Researcher: The target is an acyl-CoA thioesterase from a flowering plant: MEHKSSSSGKPKAAELDAPLHTIGFEFEDLSAQKVSGNLHLTQKCCQPFKVLHGGVSAMISESLASIGAHIACGYKRVAGIQLSINHLKAAVIGDFIHAEATPLIVGKSIQVWDVRLWKIDPSNSQNRTLIATSRVTLKSNMPVPDNAKDAGDKLKKHAKL

The starting design is an 82-residue minibinder: DDADDDLKDDLEQLQKYQGEFDRESLAFQHGIDDPGRFTPTFSIEDEGDSFVARIDTYLDGAATPLYTNILRVPKSDDDDLQ

Where do they meet?

Modeller: The binder's first helix lies across target strands that include Ser84, Asn86, Ile110 and Arg135, and reaches the target loop from Gly107 to Ser109. Its third strand and tail sit by target Ile81, Gln82 and Lys139. All structures and effects here come from computed models, not measurements.

Researcher: What do Phe21→Tyr and Phe28→Met do in the binder's helix?

Modeller: The predicted effect is neutral. Tyr21 keeps the ring's contacts with target Ser84 and Thr133 through Arg135, adding hydrogen bonds to target Ser84, Asn86 and Thr133. Met28 rests on target Leu88, as Phe28 does. The added bonds bring no net gain, and the start remains the baseline.

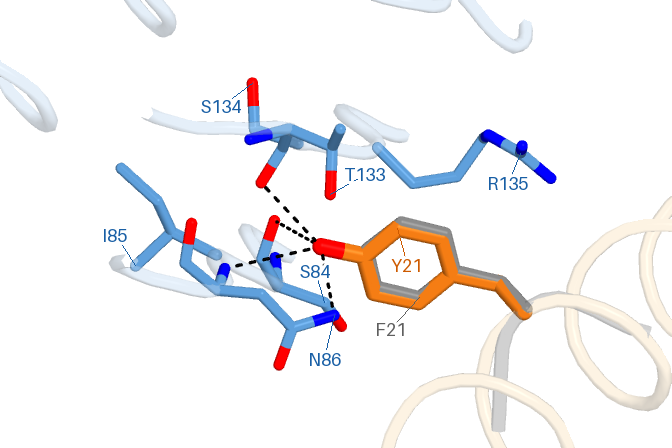
Phe21→Tyr near target Ser84, Asn86 and Thr133, with the old side chain gray, the new one orange and target residues blue. In every panel, a dashed line is a polar contact in that particular model; the description keeps to bonds found in a majority of the models.

Researcher: What about Gln18→Ser in the helix with Asn69→Leu in the third strand?

Modeller: This candidate underperforms in silico. In the baseline, Gln18 hydrogen-bonds to target Ser84, and Asn69 to target Gln82. Shortening one and making the other nonpolar may sacrifice both bonds, but the candidate's placement is too uncertain to tell.

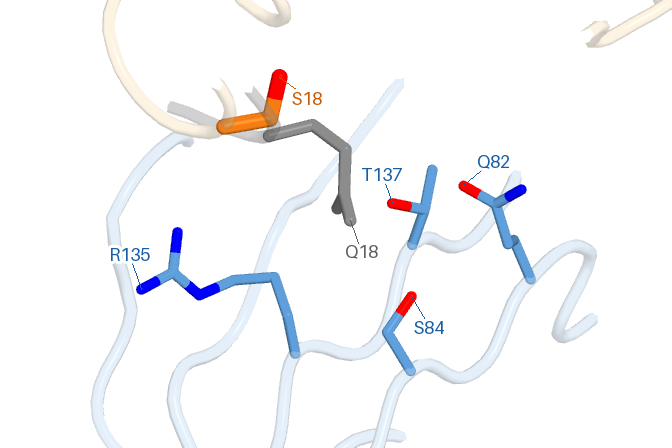
Gln18→Ser near target Ser84 and Arg135, with the candidate laid onto the baseline's pose.

Researcher: And Asp10→Lys with Phe21→Tyr, both in the helix?

Modeller: The modelled interface deteriorates. Asp10 hydrogen-bonds to the backbone of target Lys108, Ser109 and Ile110. Lysine stays against that loop without those bonds, and binder Asp6 loses its salt bridge to target Lys108. Tyr21 again adds hydrogen bonds and is tolerated in the earlier pairing, so I suspect the lysine, which cannot accept bonds from backbone NH groups.

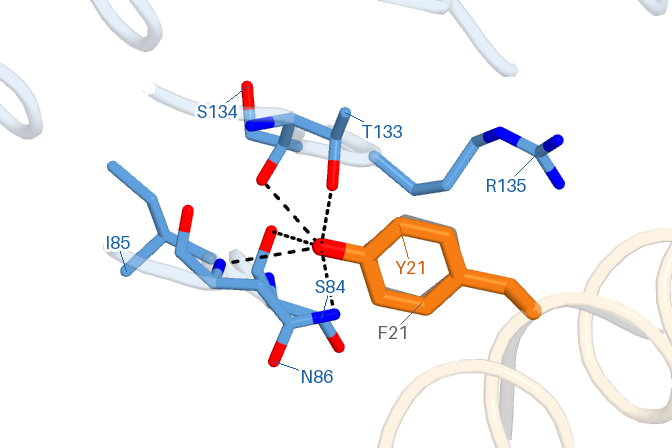
Phe21→Tyr beside target Asn86, Thr133 and Arg135.

Researcher: How does Asp79→Trp fare in the tail?

Modeller: It comes out level with the baseline. A backbone hydrogen bond with target Arg77 gives way to packing against target Ile81 and Lys139, plausibly an even trade.

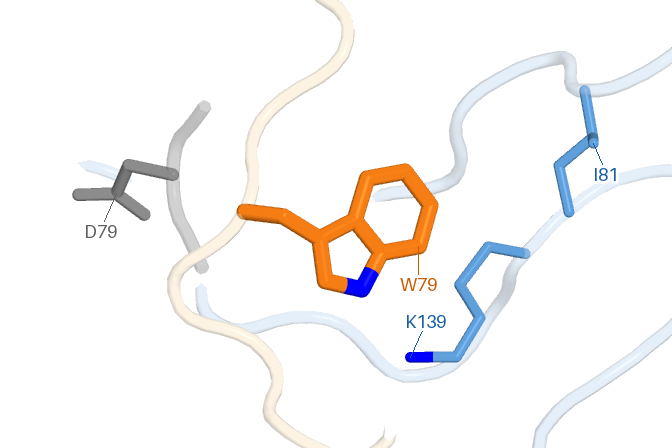
Asp79→Trp near target Ile81 and Lys139, with the old binder laid onto the new pose.

Researcher: What happens with Tyr17→Ile in the helix?

Modeller: The modelled interface improves, and this becomes the baseline. Both side chains lie against target Leu104 and Ile105, while Tyr17's backbone hydrogen bond with target Arg135 disappears. A compact aliphatic group may suit that hydrophobic patch better, though the contacts alone do not explain the gain.

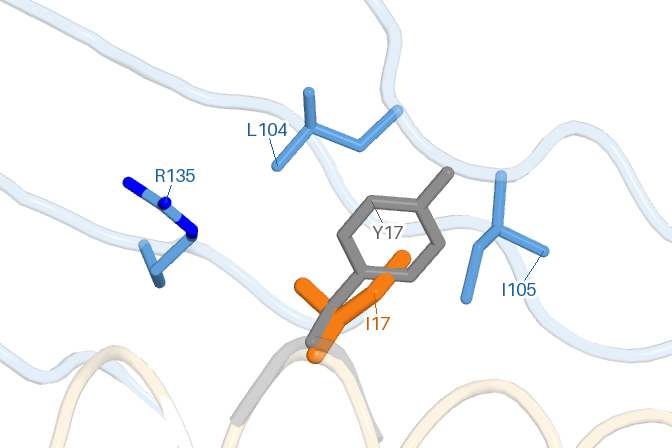
Tyr17→Ile beside target Leu104, Ile105 and Arg135.

Researcher: And Phe28→Asn with Phe38→Leu, in the binder's first strand?

Modeller: The prediction is essentially unchanged. Asn28 only grazes target Leu88, where the ring makes fuller contact, and neither residue at binder position 38 steadily touches the target. The ring at 28 seems dispensable.

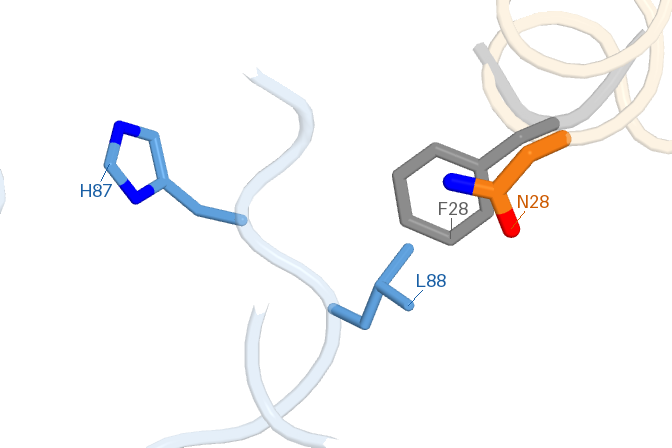
Phe28→Asn beside target His87 and Leu88.

Researcher: What about Phe21→Glu with Gln82→Trp, at the binder's C-terminus?

Modeller: The predicted effect is negative. Glu21 forms a salt bridge with target Arg135 but gives up the ring's contacts with Ser84, Thr133 and Ser134. Binder Gln18 switches its bond from target Ser84 to target Gln82, and binder Gln13 and Ser25 lose their contacts. The previously unengaged terminus now reaches target Ala79, Ile81, Lys139 and Met142. Losing the ring's broad face probably outweighs these additions, though neither mutation is isolated.

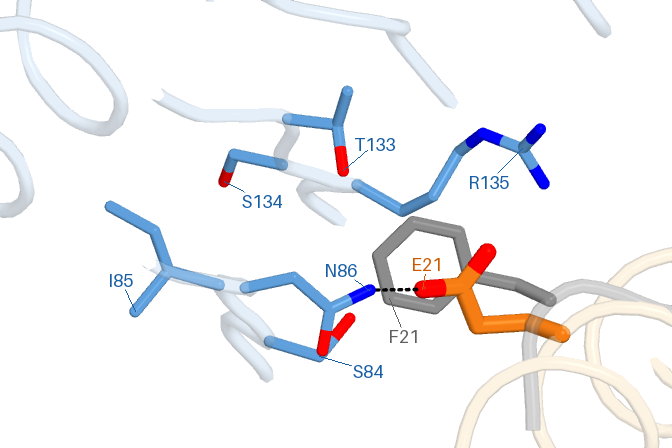
Phe21→Glu near target Ser84, Thr133 and Arg135.

Researcher: What if Gln18→Ser comes with binder Gln82→Glu?

Modeller: The pair underperforms in silico. Ser18 loses the bond to target Ser84 and merely brushes Arg135. Binder Glu82 finds no stable partner, while binder Val73 gains contact with target Ile110. Serine may be too short here, which would fit both candidates carrying it.

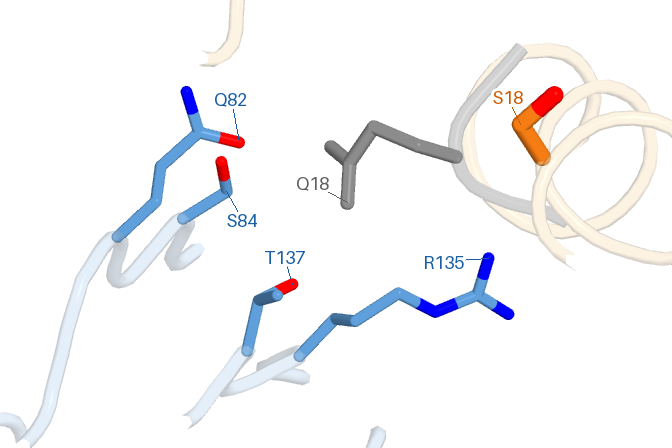
Gln18→Ser near target Ser84, Arg135 and Thr137.

Researcher: And Leu14→Gln in the helix with binder Gln82→Met?

Modeller: This candidate outperforms the baseline by a wide margin in silico, and both mutations carry forward. Gln14 retains leucine's contacts with target Val112 and Thr137, reaches Ile110 and hydrogen-bonds to Thr137. Glutamine plausibly suits this mixed surface, offering carbons for packing and an amide for the hydroxyl. Met82 has no lasting target contact, but its contribution cannot be separated out.

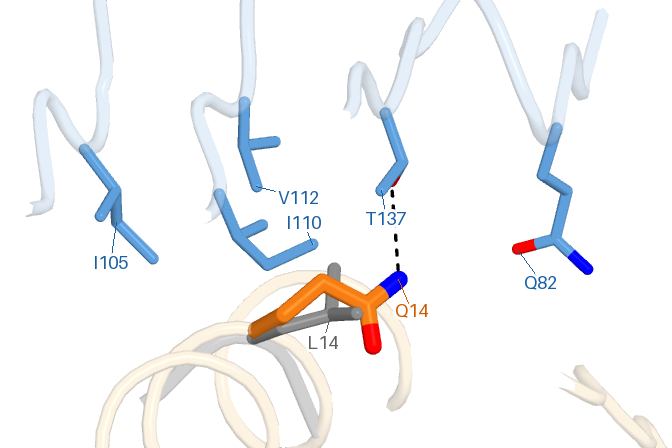
Leu14→Gln among target Ile110, Val112 and Thr137.

Researcher: What does Phe28→Tyr do alone?

Modeller: The modelled interface holds steady. The ring stays on target Leu88, and the new hydroxyl bonds to that residue's backbone, perhaps only replacing a bond to water.

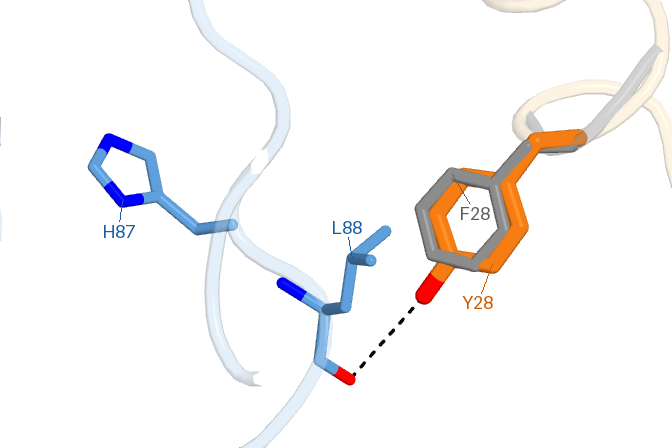
Phe28→Tyr beside target His87 and Leu88.

Researcher: How about Asp6→Met, early in the helix, with Asn69→Asp?

Modeller: There is no appreciable predicted change. Met6 still leans on target Lys108, without the salt bridge. Asp69 preserves the hydrogen bond to target Gln82, which binder Gln14 now also bonds to. The salt bridge may be either minor or compensated.

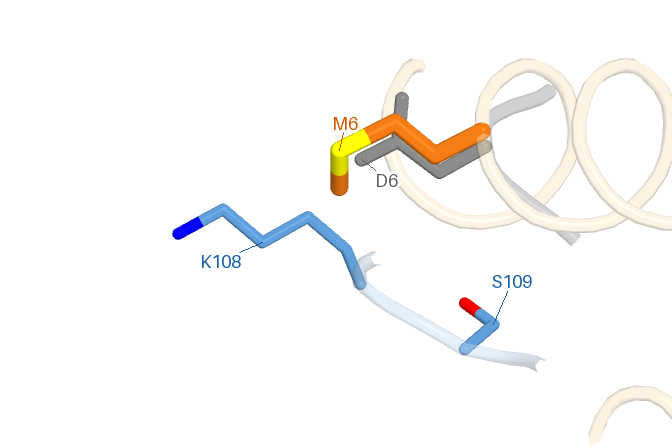
Asp6→Met near target Lys108 and Ser109.

Researcher: And Leu11→Met in the helix with Asp77→Tyr in the tail?

Modeller: They roughly match the baseline in silico. Met11 has less contact with target Ile110 than leucine does. Tyr77 trades a salt bridge with target Lys139 and contact with Pro143 for packing against Lys139 and Met142, while binder Phe28 picks up target His87. These shifts may cancel.

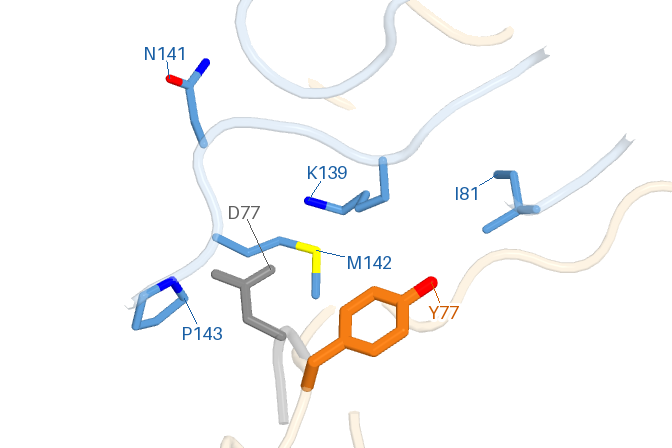
Asp77→Tyr near target Lys139, Met142 and Pro143.

Researcher: What about Ala3→Phe, at the start of the helix?

Modeller: Its predicted effect is neutral. Alanine just skims target Ser109, and the larger ring finds no consistent contact, so this position seems peripheral.

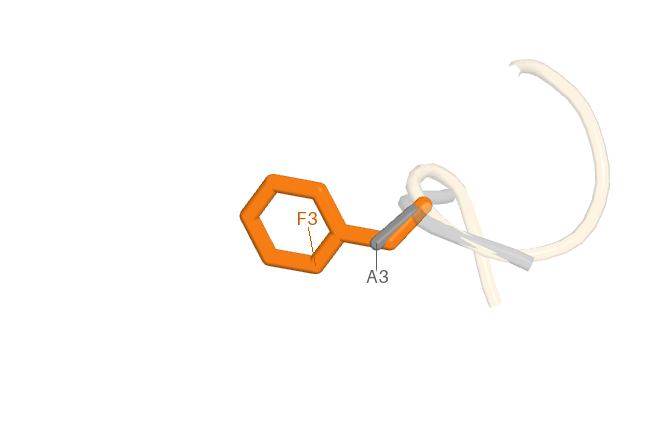
Ala3→Phe, with no target residue close enough to be drawn.

Researcher: What comes of Ser25→Leu and Phe28→Leu, a helical turn apart?

Modeller: Together they make the modelled interface deteriorate. Leu25 touches target Asn86 but cannot supply serine's hydrogen bond, and binder Phe21 also closes against Asn86. Leu28 scarcely reaches target Asn86 and Leu88. Since position 28 tolerates other mutations, covering a polar amide while removing its partner is the likelier cause.

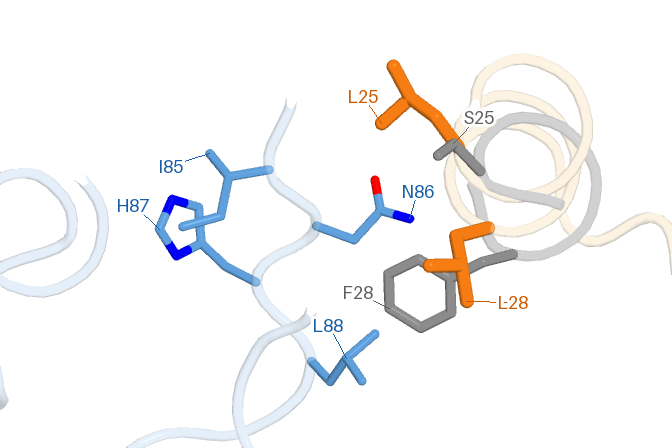
Ser25→Leu and Phe28→Leu near target Asn86 and Leu88.

Researcher: And Leu7→His with Gln29→Tyr, toward opposite ends of the helix?

Modeller: The predicted effect is strongly negative. His7 keeps leucine's contact with target Ser109 but loses Ile110, and binder Val73 leaves target Lys139. Tyr29 turns a glancing contact with target Asn86 into packing and bonds to the backbone of target His87. Binder Asp10 and Phe21 also gain contacts. Lost hydrophobic packing at position 7 is a plausible cause, although the tyrosine could contribute.

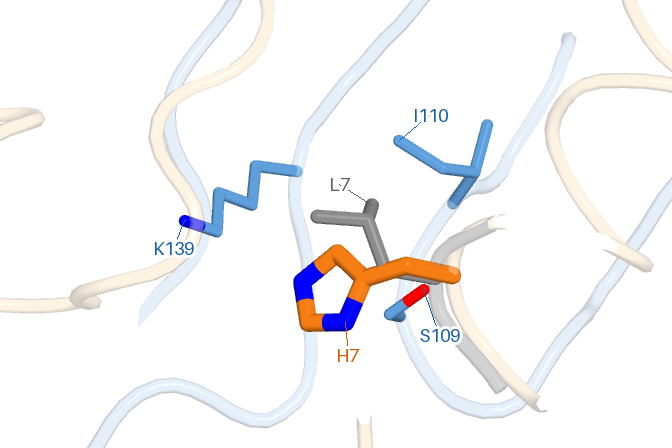
Leu7→His near target Ser109, Ile110 and Lys139.

Researcher: What about Gln13→Leu with Gln18→Asn, in mid-helix?

Modeller: The candidate is on par with the baseline in silico. Position 13 hardly meets target Ile105 either way. Asn18 bonds to target Arg135 and Thr137 instead of Ser84, while binder Gln14 loses its contacts with target Val112 and Thr137, hydrogen bond included. One amide may be standing in for the other.

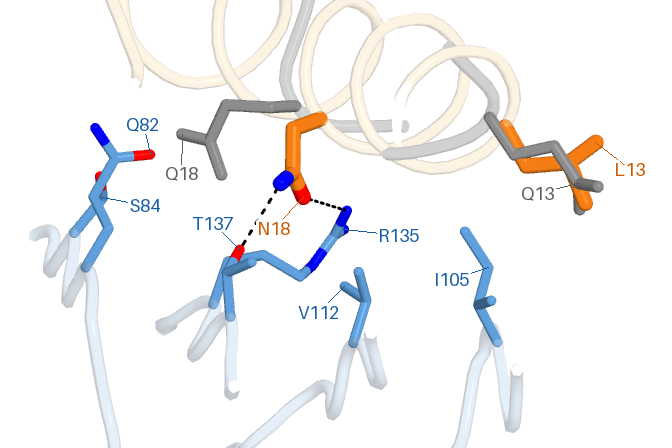
Gln13→Leu and Gln18→Asn near target Ile105, Arg135 and Thr137.

Researcher: Which design comes out best overall?

Modeller: The one carrying Tyr17→Ile, Leu14→Gln and Gln82→Met, which far outperforms the start in silico and has a confidently predicted interface: DDADDDLKDDLEQQQKIQGEFDRESLAFQHGIDDPGRFTPTFSIEDEGDSFVARIDTYLDGAATPLYTNILRVPKSDDDDLM

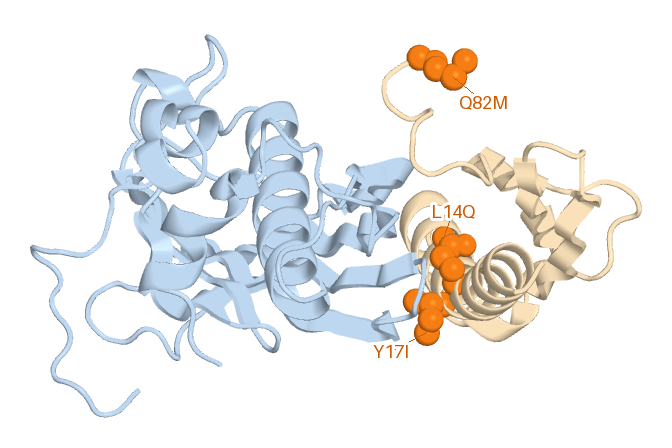
The final complex, with the target pale blue, the binder pale orange and side chains that differ from the start as orange spheres.

Researcher: What does this target want from a binder?

Modeller: The predictions favor a helix that matches the site's interspersed hydrophobic and polar patches. On the hydrophobic side, binder Leu7 and Leu11 cover target Ile110, binder Ile17 meets target Leu104 and Ile105, and an aromatic ring at binder position 21 spans target Ser84 and Thr133 through Arg135.

On the polar side, they favor binder Asp10 against the backbone of target Lys108 through Ile110, amides at binder positions 14 and 18 near target Thr137 and Ser84, and binder Ser25 bonding to target Asn86. Beyond the helix, binder Asn69 bonds to target Gln82, and binder Val73, Pro74, Ser76 and Asp77 gather around target Lys139.

Binder positions 3, 28 and 79 appear tolerant, and extra hydrogen bonds do not automatically help. The predictions argue against histidine at 7, lysine at 10, serine at 18, glutamate at 21 and leucine at 25, though each of those warnings is inferred from paired mutations.